Fitting a nanobody to the aromatic strands of a cupin domain

This site poses a mixed chemical problem: its strands present aromatic rings that suit nonpolar partners, alongside backbone groups that need hydrogen bonds if they are buried. The target is an (S)-ureidoglycine aminohydrolase cupin domain-containing protein, and the binder is a nanobody. Every structure and binding outcome here is computed rather than measured.

Target: MVARRTRSQVQVQASSAKAAMKIVVQRNPAEDVLKAKGVRSWPTWGCGVSKFPWTYQENETCYVLEGDVIVTPNGGEPVQIKAGDMATFPAGMSCTWDVKAPINKHYNFH

Starting nanobody: QVQLVESGGGLVQPGRSLRLSCAASGYISDEDPTAWYRQAPGKQRELVASIVGEDNTHYADSVKGRFTISRDNGKNTVYLQMNSLKPEDTAVYYCNVPALGYWGQGTQVTVSS

The predicted pose of the binder on its target:
């Protein structure tokens, strides 16, 4: 596997590679976008106010119906995701979910 | 390293009950979510039930009122009590603790007359 680092930091590079993974957020997508993807036919999941670690084993796209969560990738910046947002979480990403208001979302593994 | 092993599946008639067990070989924090998923032939995997802590539970609409997720006192075993089983519940059932980053082999549940 070809290393992505430009110089001397190979060992540090390996430990931080997952920390560079990013959550992709689309704020308040139009209903036509939701319909084209079939979002409202996806299953739902939710939970109450809580804080917990999560490691994504598959890509997940979700559309938040209710709630407010701050998701922080390990070594990355916190990302707020709230009602009306669509978010994609890449496979392999470890993070912390900090659920600020009870969440309910459609989700799809891919 | 913690391993998860699902058990309790089988072939049953509609209306009957099964209890699935997810046994962990080591410590799992009650702050970590534990969940049961299922995957039927030709369908995507879906989350059936989840528990965070002792009482923060969620159920898929298709199983509410019929299935109950619970955790034992030692928090090493999570159960899925499945009552009033329907043919639509036929699937491979998997437990997962997302912080562990892997899926077990699953346990087959077949509901058929």
């Amino acid at each position: 596997m070809v290393a992505r680092r430009t110089r001397s930091q190979v060992q540090v590079q390996a430990s931080s590679a997952k920390a560079a993974m990013k959550i992709v957020v689309q704020r308040n997508p139009a209903e036509d976008v939701l319909k084209a993807k079939g979002v409202r036919s996806w299953p739902t999941w939710g939970c109450g106010v809580s804080k917990f670690p999560w490691t994504y084993q598959e890509n997940e796209t979700c559309y938040v119906l209710e709630g407010d969560v701050i998701v922080t990738p390990n070594g990355g910046e916190p990302v707020q995701i709230k009602a009306g947002d669509m978010a994609t979480f890449p496979a392999g990403m470890s993070c912390t979910w900090d659920v600020k208001a009870p969440i309910n979302k459609h989700y799809n593994f891919h | 390293q913690v391993q998860l092993v699902e058990s309790g599946g089988g072939l049953v008639q509609p209306g009957r009950s099964l209890r699935l067990s997810c046994a962990a070989s080591g410590y799992i924090s009650d702050e970590d979510p534990t969940a049961w998923y299922r995957q039927a032939p030709g369908k995507q995997r879906e989350l059936v039930a989840s528990i965070v802590g002792e009482d923060n539970t969620h159920y898929a609409d298709s199983v509410k009122g019929r299935f109950t997720i619970s955790r034992d006192n030692g928090k090493n075993t999570v159960y899925l009590q499945m009552n009033s089983l329907k043919p639509e519940d036929t699937a491979v059932y998997y437990c997962n603790v997302p912080a562990l980053g892997y899926w077990g082999q699953g346990t087959q549940v077949t509901v058929s007359s």

Numbering runs sequentially along each chain, without an antibody scheme. In the starting model, the binder's CDR1 meets target Phe52 and Trp54, its CDR2 lies along Trp45 to Gly48, and its CDR3 follows Pro53 to Gln57. The framework also reaches the target's Tyr107, Phe109 and Glu58. This design is the current lead until a mutant improves on it.

1. The complex bearing E31Q+P33N is predicted to be looser than with the current lead. In CDR1, Glu31 only grazes target Lys51 and Phe52, while Pro33 rests against Phe52 and Trp54. The mutant has no reliable pose. A polar amide may suit those rings poorly, but the two edits cannot be separated.

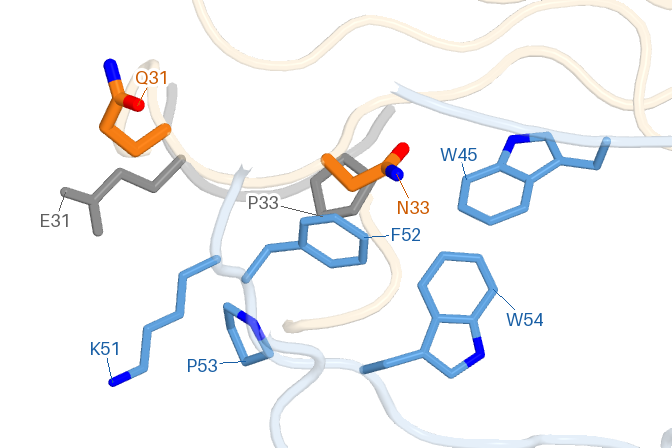
E31Q+P33N near target Trp45, Lys51, Phe52, Pro53 and Trp54, with old side chains gray, new ones orange and target residues blue. The close-ups each come from a single predicted structure, whose polar contacts are dashed; some don't hold up in repeat predictions, and the text doesn't count them.

2. Introducing G101H decreases predicted affinity. The backbone of Gly101 in CDR3 hydrogen-bonds to target Gln57, and the histidine mutant cannot be placed with confidence. The ring may crowd this spot, or the loop may need glycine's conformational freedom.

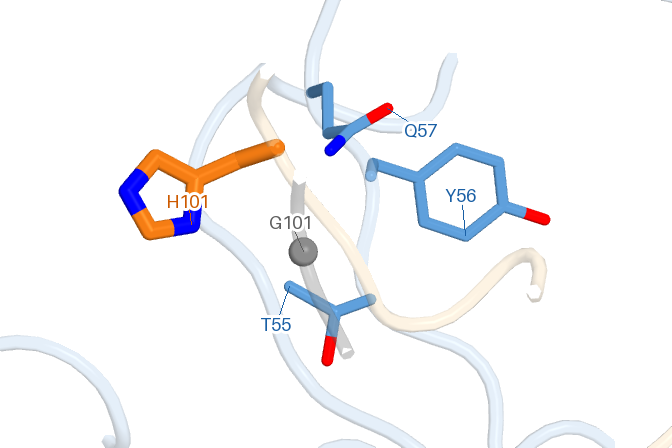
G101H laid onto the earlier pose, beside target Thr55, Tyr56 and Gln57.

3. With the current lead as baseline, D32N keeps computed affinity about level. Either side chain at this CDR1 position only brushes target Pro53, so the charge seems dispensable. A new backbone hydrogen bond from binder Ala99 to target Thr55 brings no evident benefit.

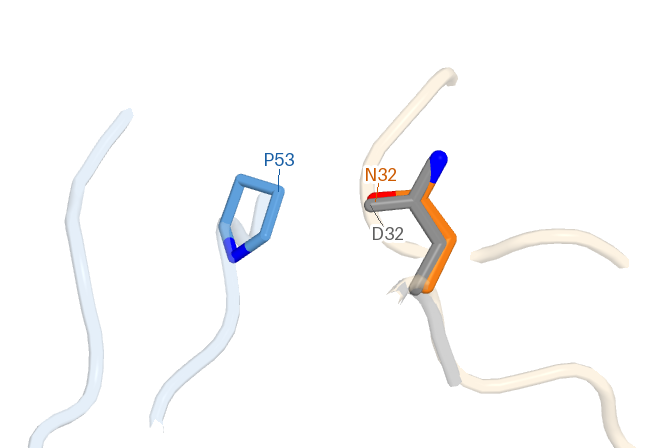
D32N beside target Pro53.

4. N56G leaves the nanobody a weaker binder in the prediction. Asn56 in CDR2 hydrogen-bonds to the backbone of Gly48 in a target loop. Glycine removes the amide and leaves the pose uncertain, suggesting that this bond helps locate CDR2.

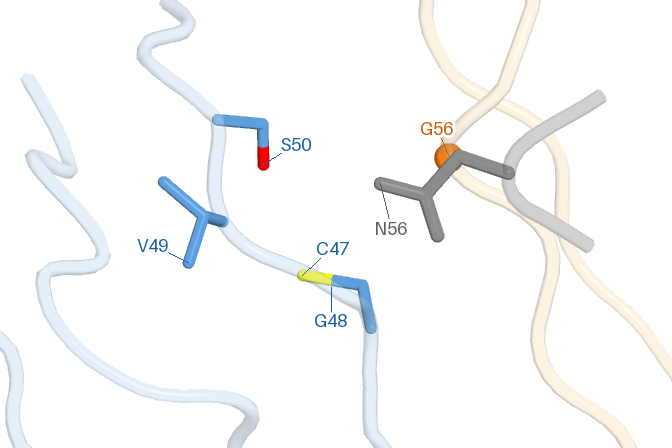
N56G near target Cys47, Gly48, Val49 and Ser50.

5. What N56Y produces is much weaker predicted binding, again without a dependable pose. Tyrosine can donate a hydrogen bond, but from the far end of a bulky ring. Taken with the glycine result, this suggests that target Gly48 needs a polar partner of about asparagine's reach.

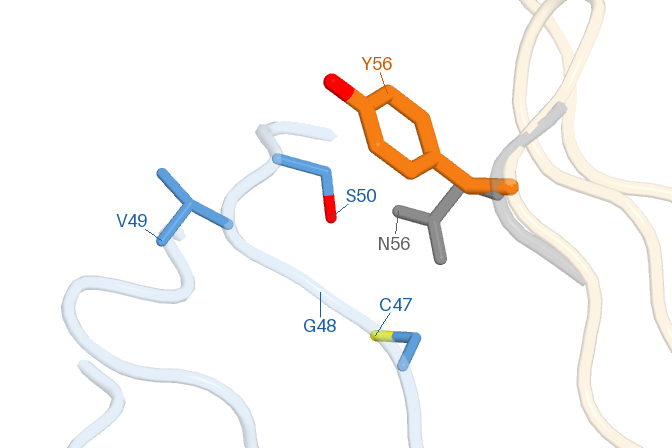
N56Y laid onto the earlier pose, near target Cys47, Gly48, Val49 and Ser50.

6. Modelled binding after H58S+P98L is far worse than that of the current lead. His58 in CDR2 lies against target Trp45 and Gly46 and bonds to the Gly46 backbone. Pro98 in CDR3 sits on target Trp54 and pairs backbone to backbone with Thr55. Serine gives up a ring and leucine relaxes a constrained backbone, so either could explain the lack of a convincing pose.

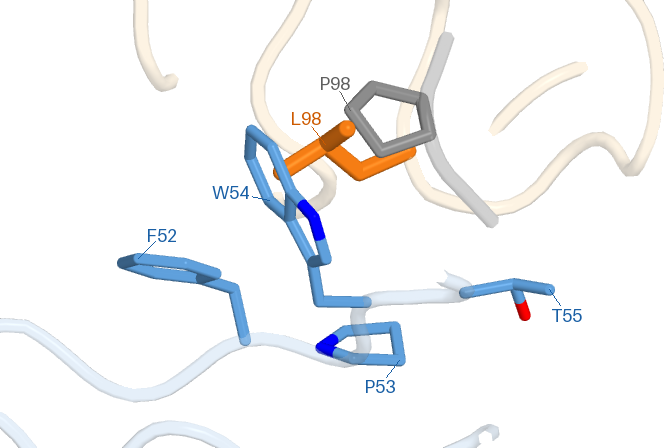
P98L laid onto the earlier pose, near target Phe52, Pro53, Trp54 and Thr55.

7. The complex bearing D32N+Y102A is likely about as tight as with the current lead. Binder position 32 still skims target Pro53, and position 102 in CDR3 skims Gln57 as either tyrosine or alanine. That ring apparently contributes little.

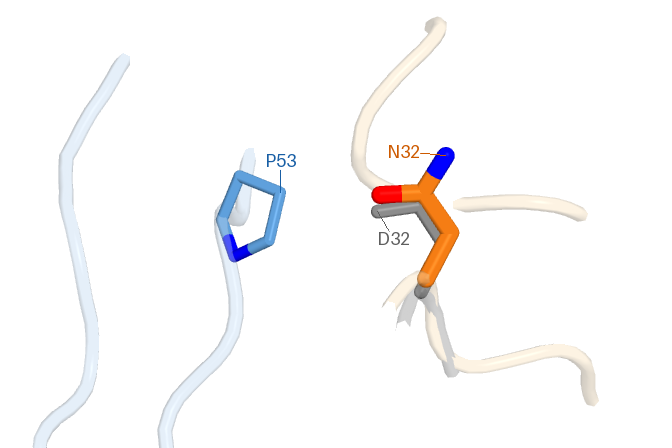
The D32N edit of this pair, next to target Pro53.

8. Introducing Y102F leaves predicted affinity essentially unchanged. Removing the hydroxyl preserves the marginal contact with target Gln57, as fits a side chain at the rim of the interface.

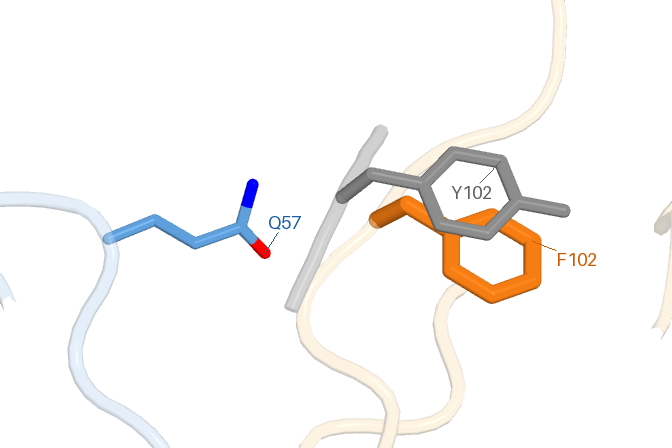
Y102F beside target Gln57.

9. Against the current lead, N96M holds computed affinity near baseline. Asn96 in CDR3 hydrogen-bonds to target Gln57, whereas methionine merely touches it. The bond appears expendable, perhaps because binder Gly101 and Trp103 also engage that glutamine.

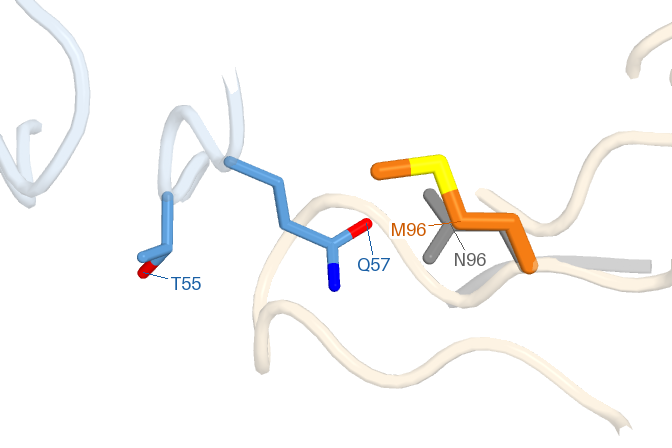
N96M near target Thr55 and Gln57.

10. S50A makes the nanobody a much weaker binder in the model. The binder's Ser50, in CDR2, hydrogen-bonds to target Trp45, and without its hydroxyl no credible pose emerges. Such a cost for one oxygen suggests that this stretch of the target needs a polar partner here.

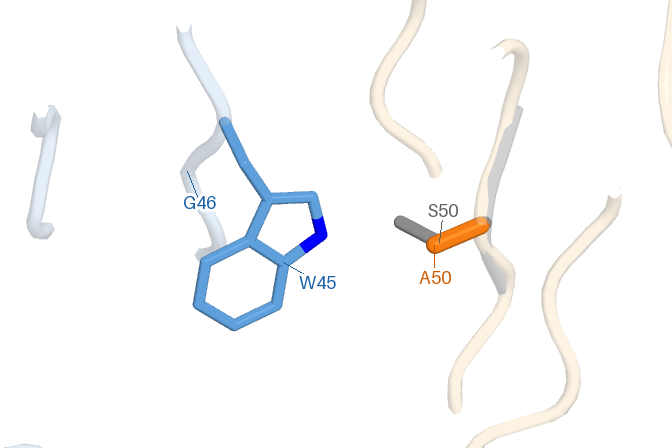
S50A laid onto the earlier pose, beside target Trp45 and Gly46.

11. A99F gives weaker predicted binding. The methyl group of Ala99 in CDR3 sits against target Pro53, and the mutant's placement is unreliable. Aromatic rings often pair well with proline, but there may be too little room for one here.

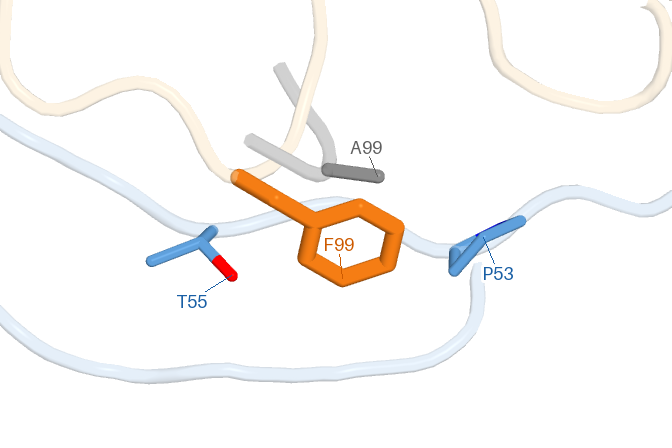
A99F near target Pro53 and Thr55.

12. Predicted binding after P33L is far better, and this mutant becomes the current lead. Leucine keeps proline's contacts with target Phe52 and Trp54 and also reaches Trp45. The longer hydrocarbon side chain plausibly fills the space among these rings more completely. Framework Gln44 also gains a hydrogen bond to the backbone of target Phe109.

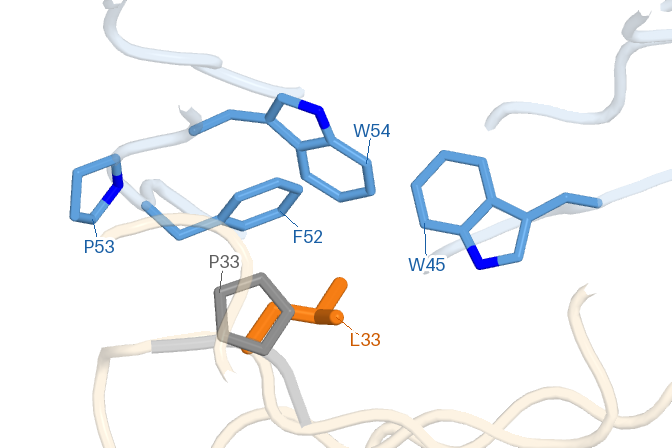
P33L among target Trp45, Phe52, Pro53 and Trp54.

13. The complex bearing D32P is likely looser than with the current lead. With Leu33 in place, binder Asp32 lies against target Pro53, but a proline there makes no consistent target contact. Its restricted backbone may turn this part of CDR1 away.

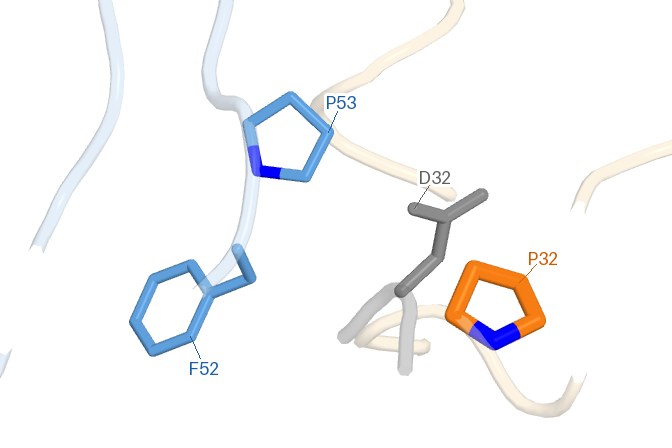
D32P near target Phe52 and Pro53.

14. Introducing A99G sharply decreases predicted affinity and leaves the pose unresolved. Glycine removes the methyl group that meets target Pro53 and makes CDR3 more flexible, and either effect could matter.

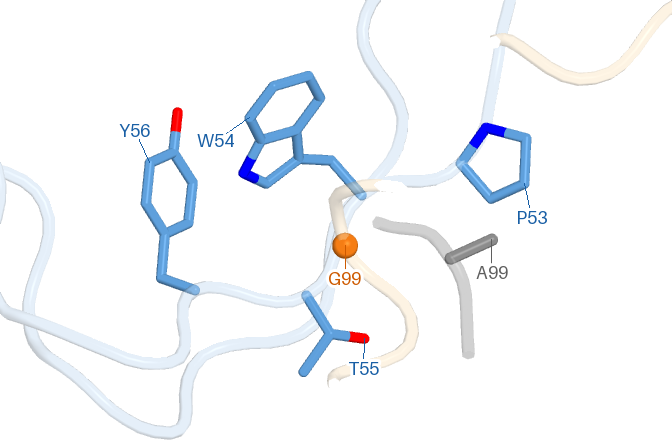
A99G laid onto the earlier pose, near target Pro53, Trp54, Thr55 and Tyr56.

15. Relative to the current lead, S50N+N96Q raises computed affinity, and both edits are carried forward. Binder position 50 trades its hydrogen bond to target Trp45 for one to the Gly46 backbone, while position 96 moves from grazing Gln57 to grazing Trp54. In the framework, Tyr37 now bonds to target Trp45 and lies against Tyr107, and Arg45 gains a backbone hydrogen bond to Tyr107. Three binder-to-target contacts disappear: Leu33 to Trp54, Gln44 to Phe109 and His58 to Trp45. The gain may come from this broader rearrangement, and neither edit alone can be credited.

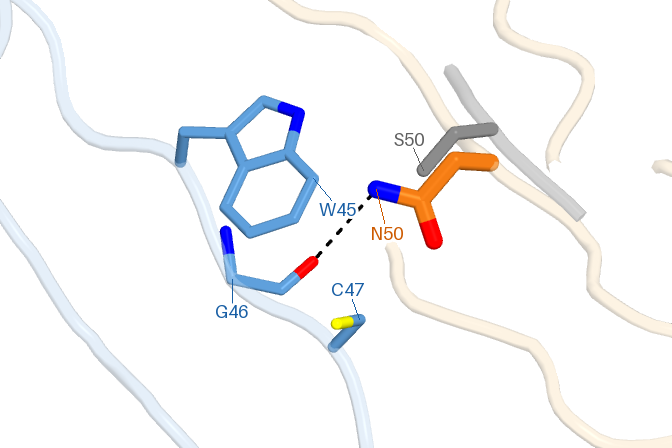
The S50N edit of this pair, beside target Trp45, Gly46 and Cys47.

16. A99L is expected to leave the nanobody a much weaker binder. Leucine still meets target Pro53, and framework Gln44 and Glu46 even gain contacts with target Asn108 and Pro43, respectively. The contacts do not explain the loss, although the failures of phenylalanine, glycine and leucine together suggest a narrow size tolerance.

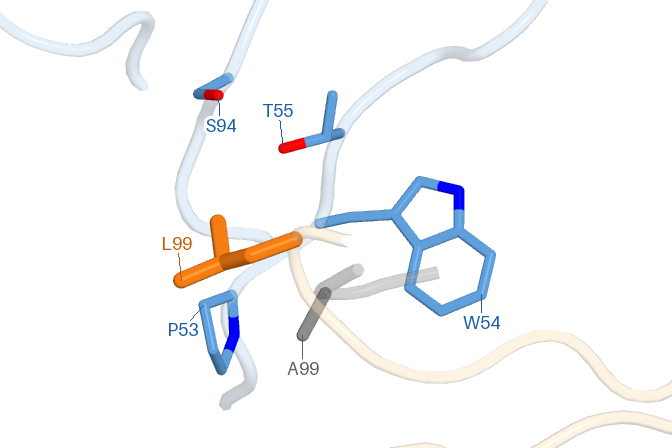
A99L near target Pro53, Trp54, Thr55 and Ser94.

17. What D32Y produces is tighter predicted binding, making this mutant the current lead. Both aspartate and tyrosine contact target Pro53, but an aromatic face probably complements the proline ring better. Since asparagine made no difference in the earlier background, the ring is a likelier cause than the loss of charge.

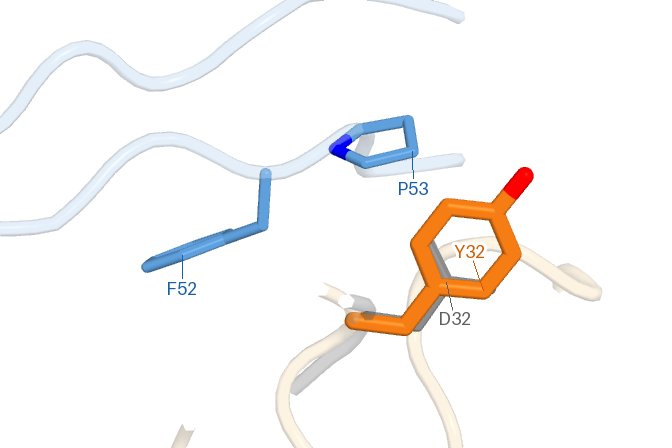
D32Y near target Phe52 and Pro53.

18. Modelled binding after L33I is on par with the current lead, so leucine stays. Isoleucine keeps the contacts with target Trp45 and Phe52 and regains Trp54, while binder Val52 loses touch with Phe52. Either branched hydrocarbon seems to serve.

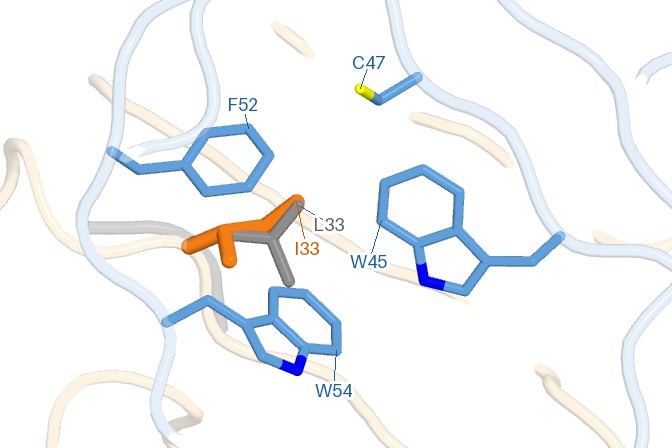
L33I among target Trp45, Cys47, Phe52 and Trp54.

The best design carries D32Y+P33L+S50N+N96Q. It is predicted to bind far better than the starting nanobody, with a confidently modelled interface.

Final nanobody: QVQLVESGGGLVQPGRSLRLSCAASGYISDEYLTAWYRQAPGKQRELVANIVGEDNTHYADSVKGRFTISRDNGKNTVYLQMNSLKPEDTAVYYCQVPALGYWGQGTQVTVSS

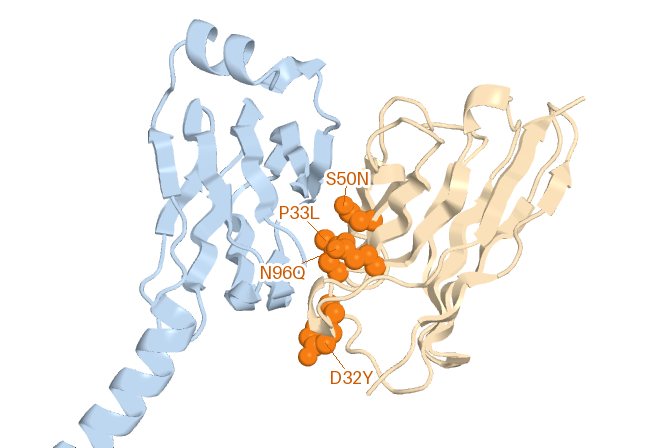
The final complex, with the target pale blue, the binder pale orange and side chains that differ from the start as orange spheres.

The predictions favor a binder that covers the target's rings with closely fitted nonpolar groups. That means leucine or isoleucine at position 33 against target Trp45 and Phe52, and tyrosine at 32 and alanine at 99 against target Pro53. Along the target backbone from Gly46 to Val49, they favor compact hydrogen-bonding side chains: binder Asn50, introduced together with Gln96, plus Asn56 and His58.

In CDR3, the favored design keeps Pro98 and Gly101, whose backbones bond to target Thr55 and Gln57, although Pro98 and His58 were only changed together. Framework Tyr37, Arg45, Glu46, Leu47 and Trp103 complete the modelled interface across target Pro43, Trp45, Tyr107 and Phe109. Binder positions 96 and 102 appear tolerant. The predictions argue against proline at 32, alanine at 50, glycine or tyrosine at 56, histidine at 101, and either shrinking or enlarging Ala99.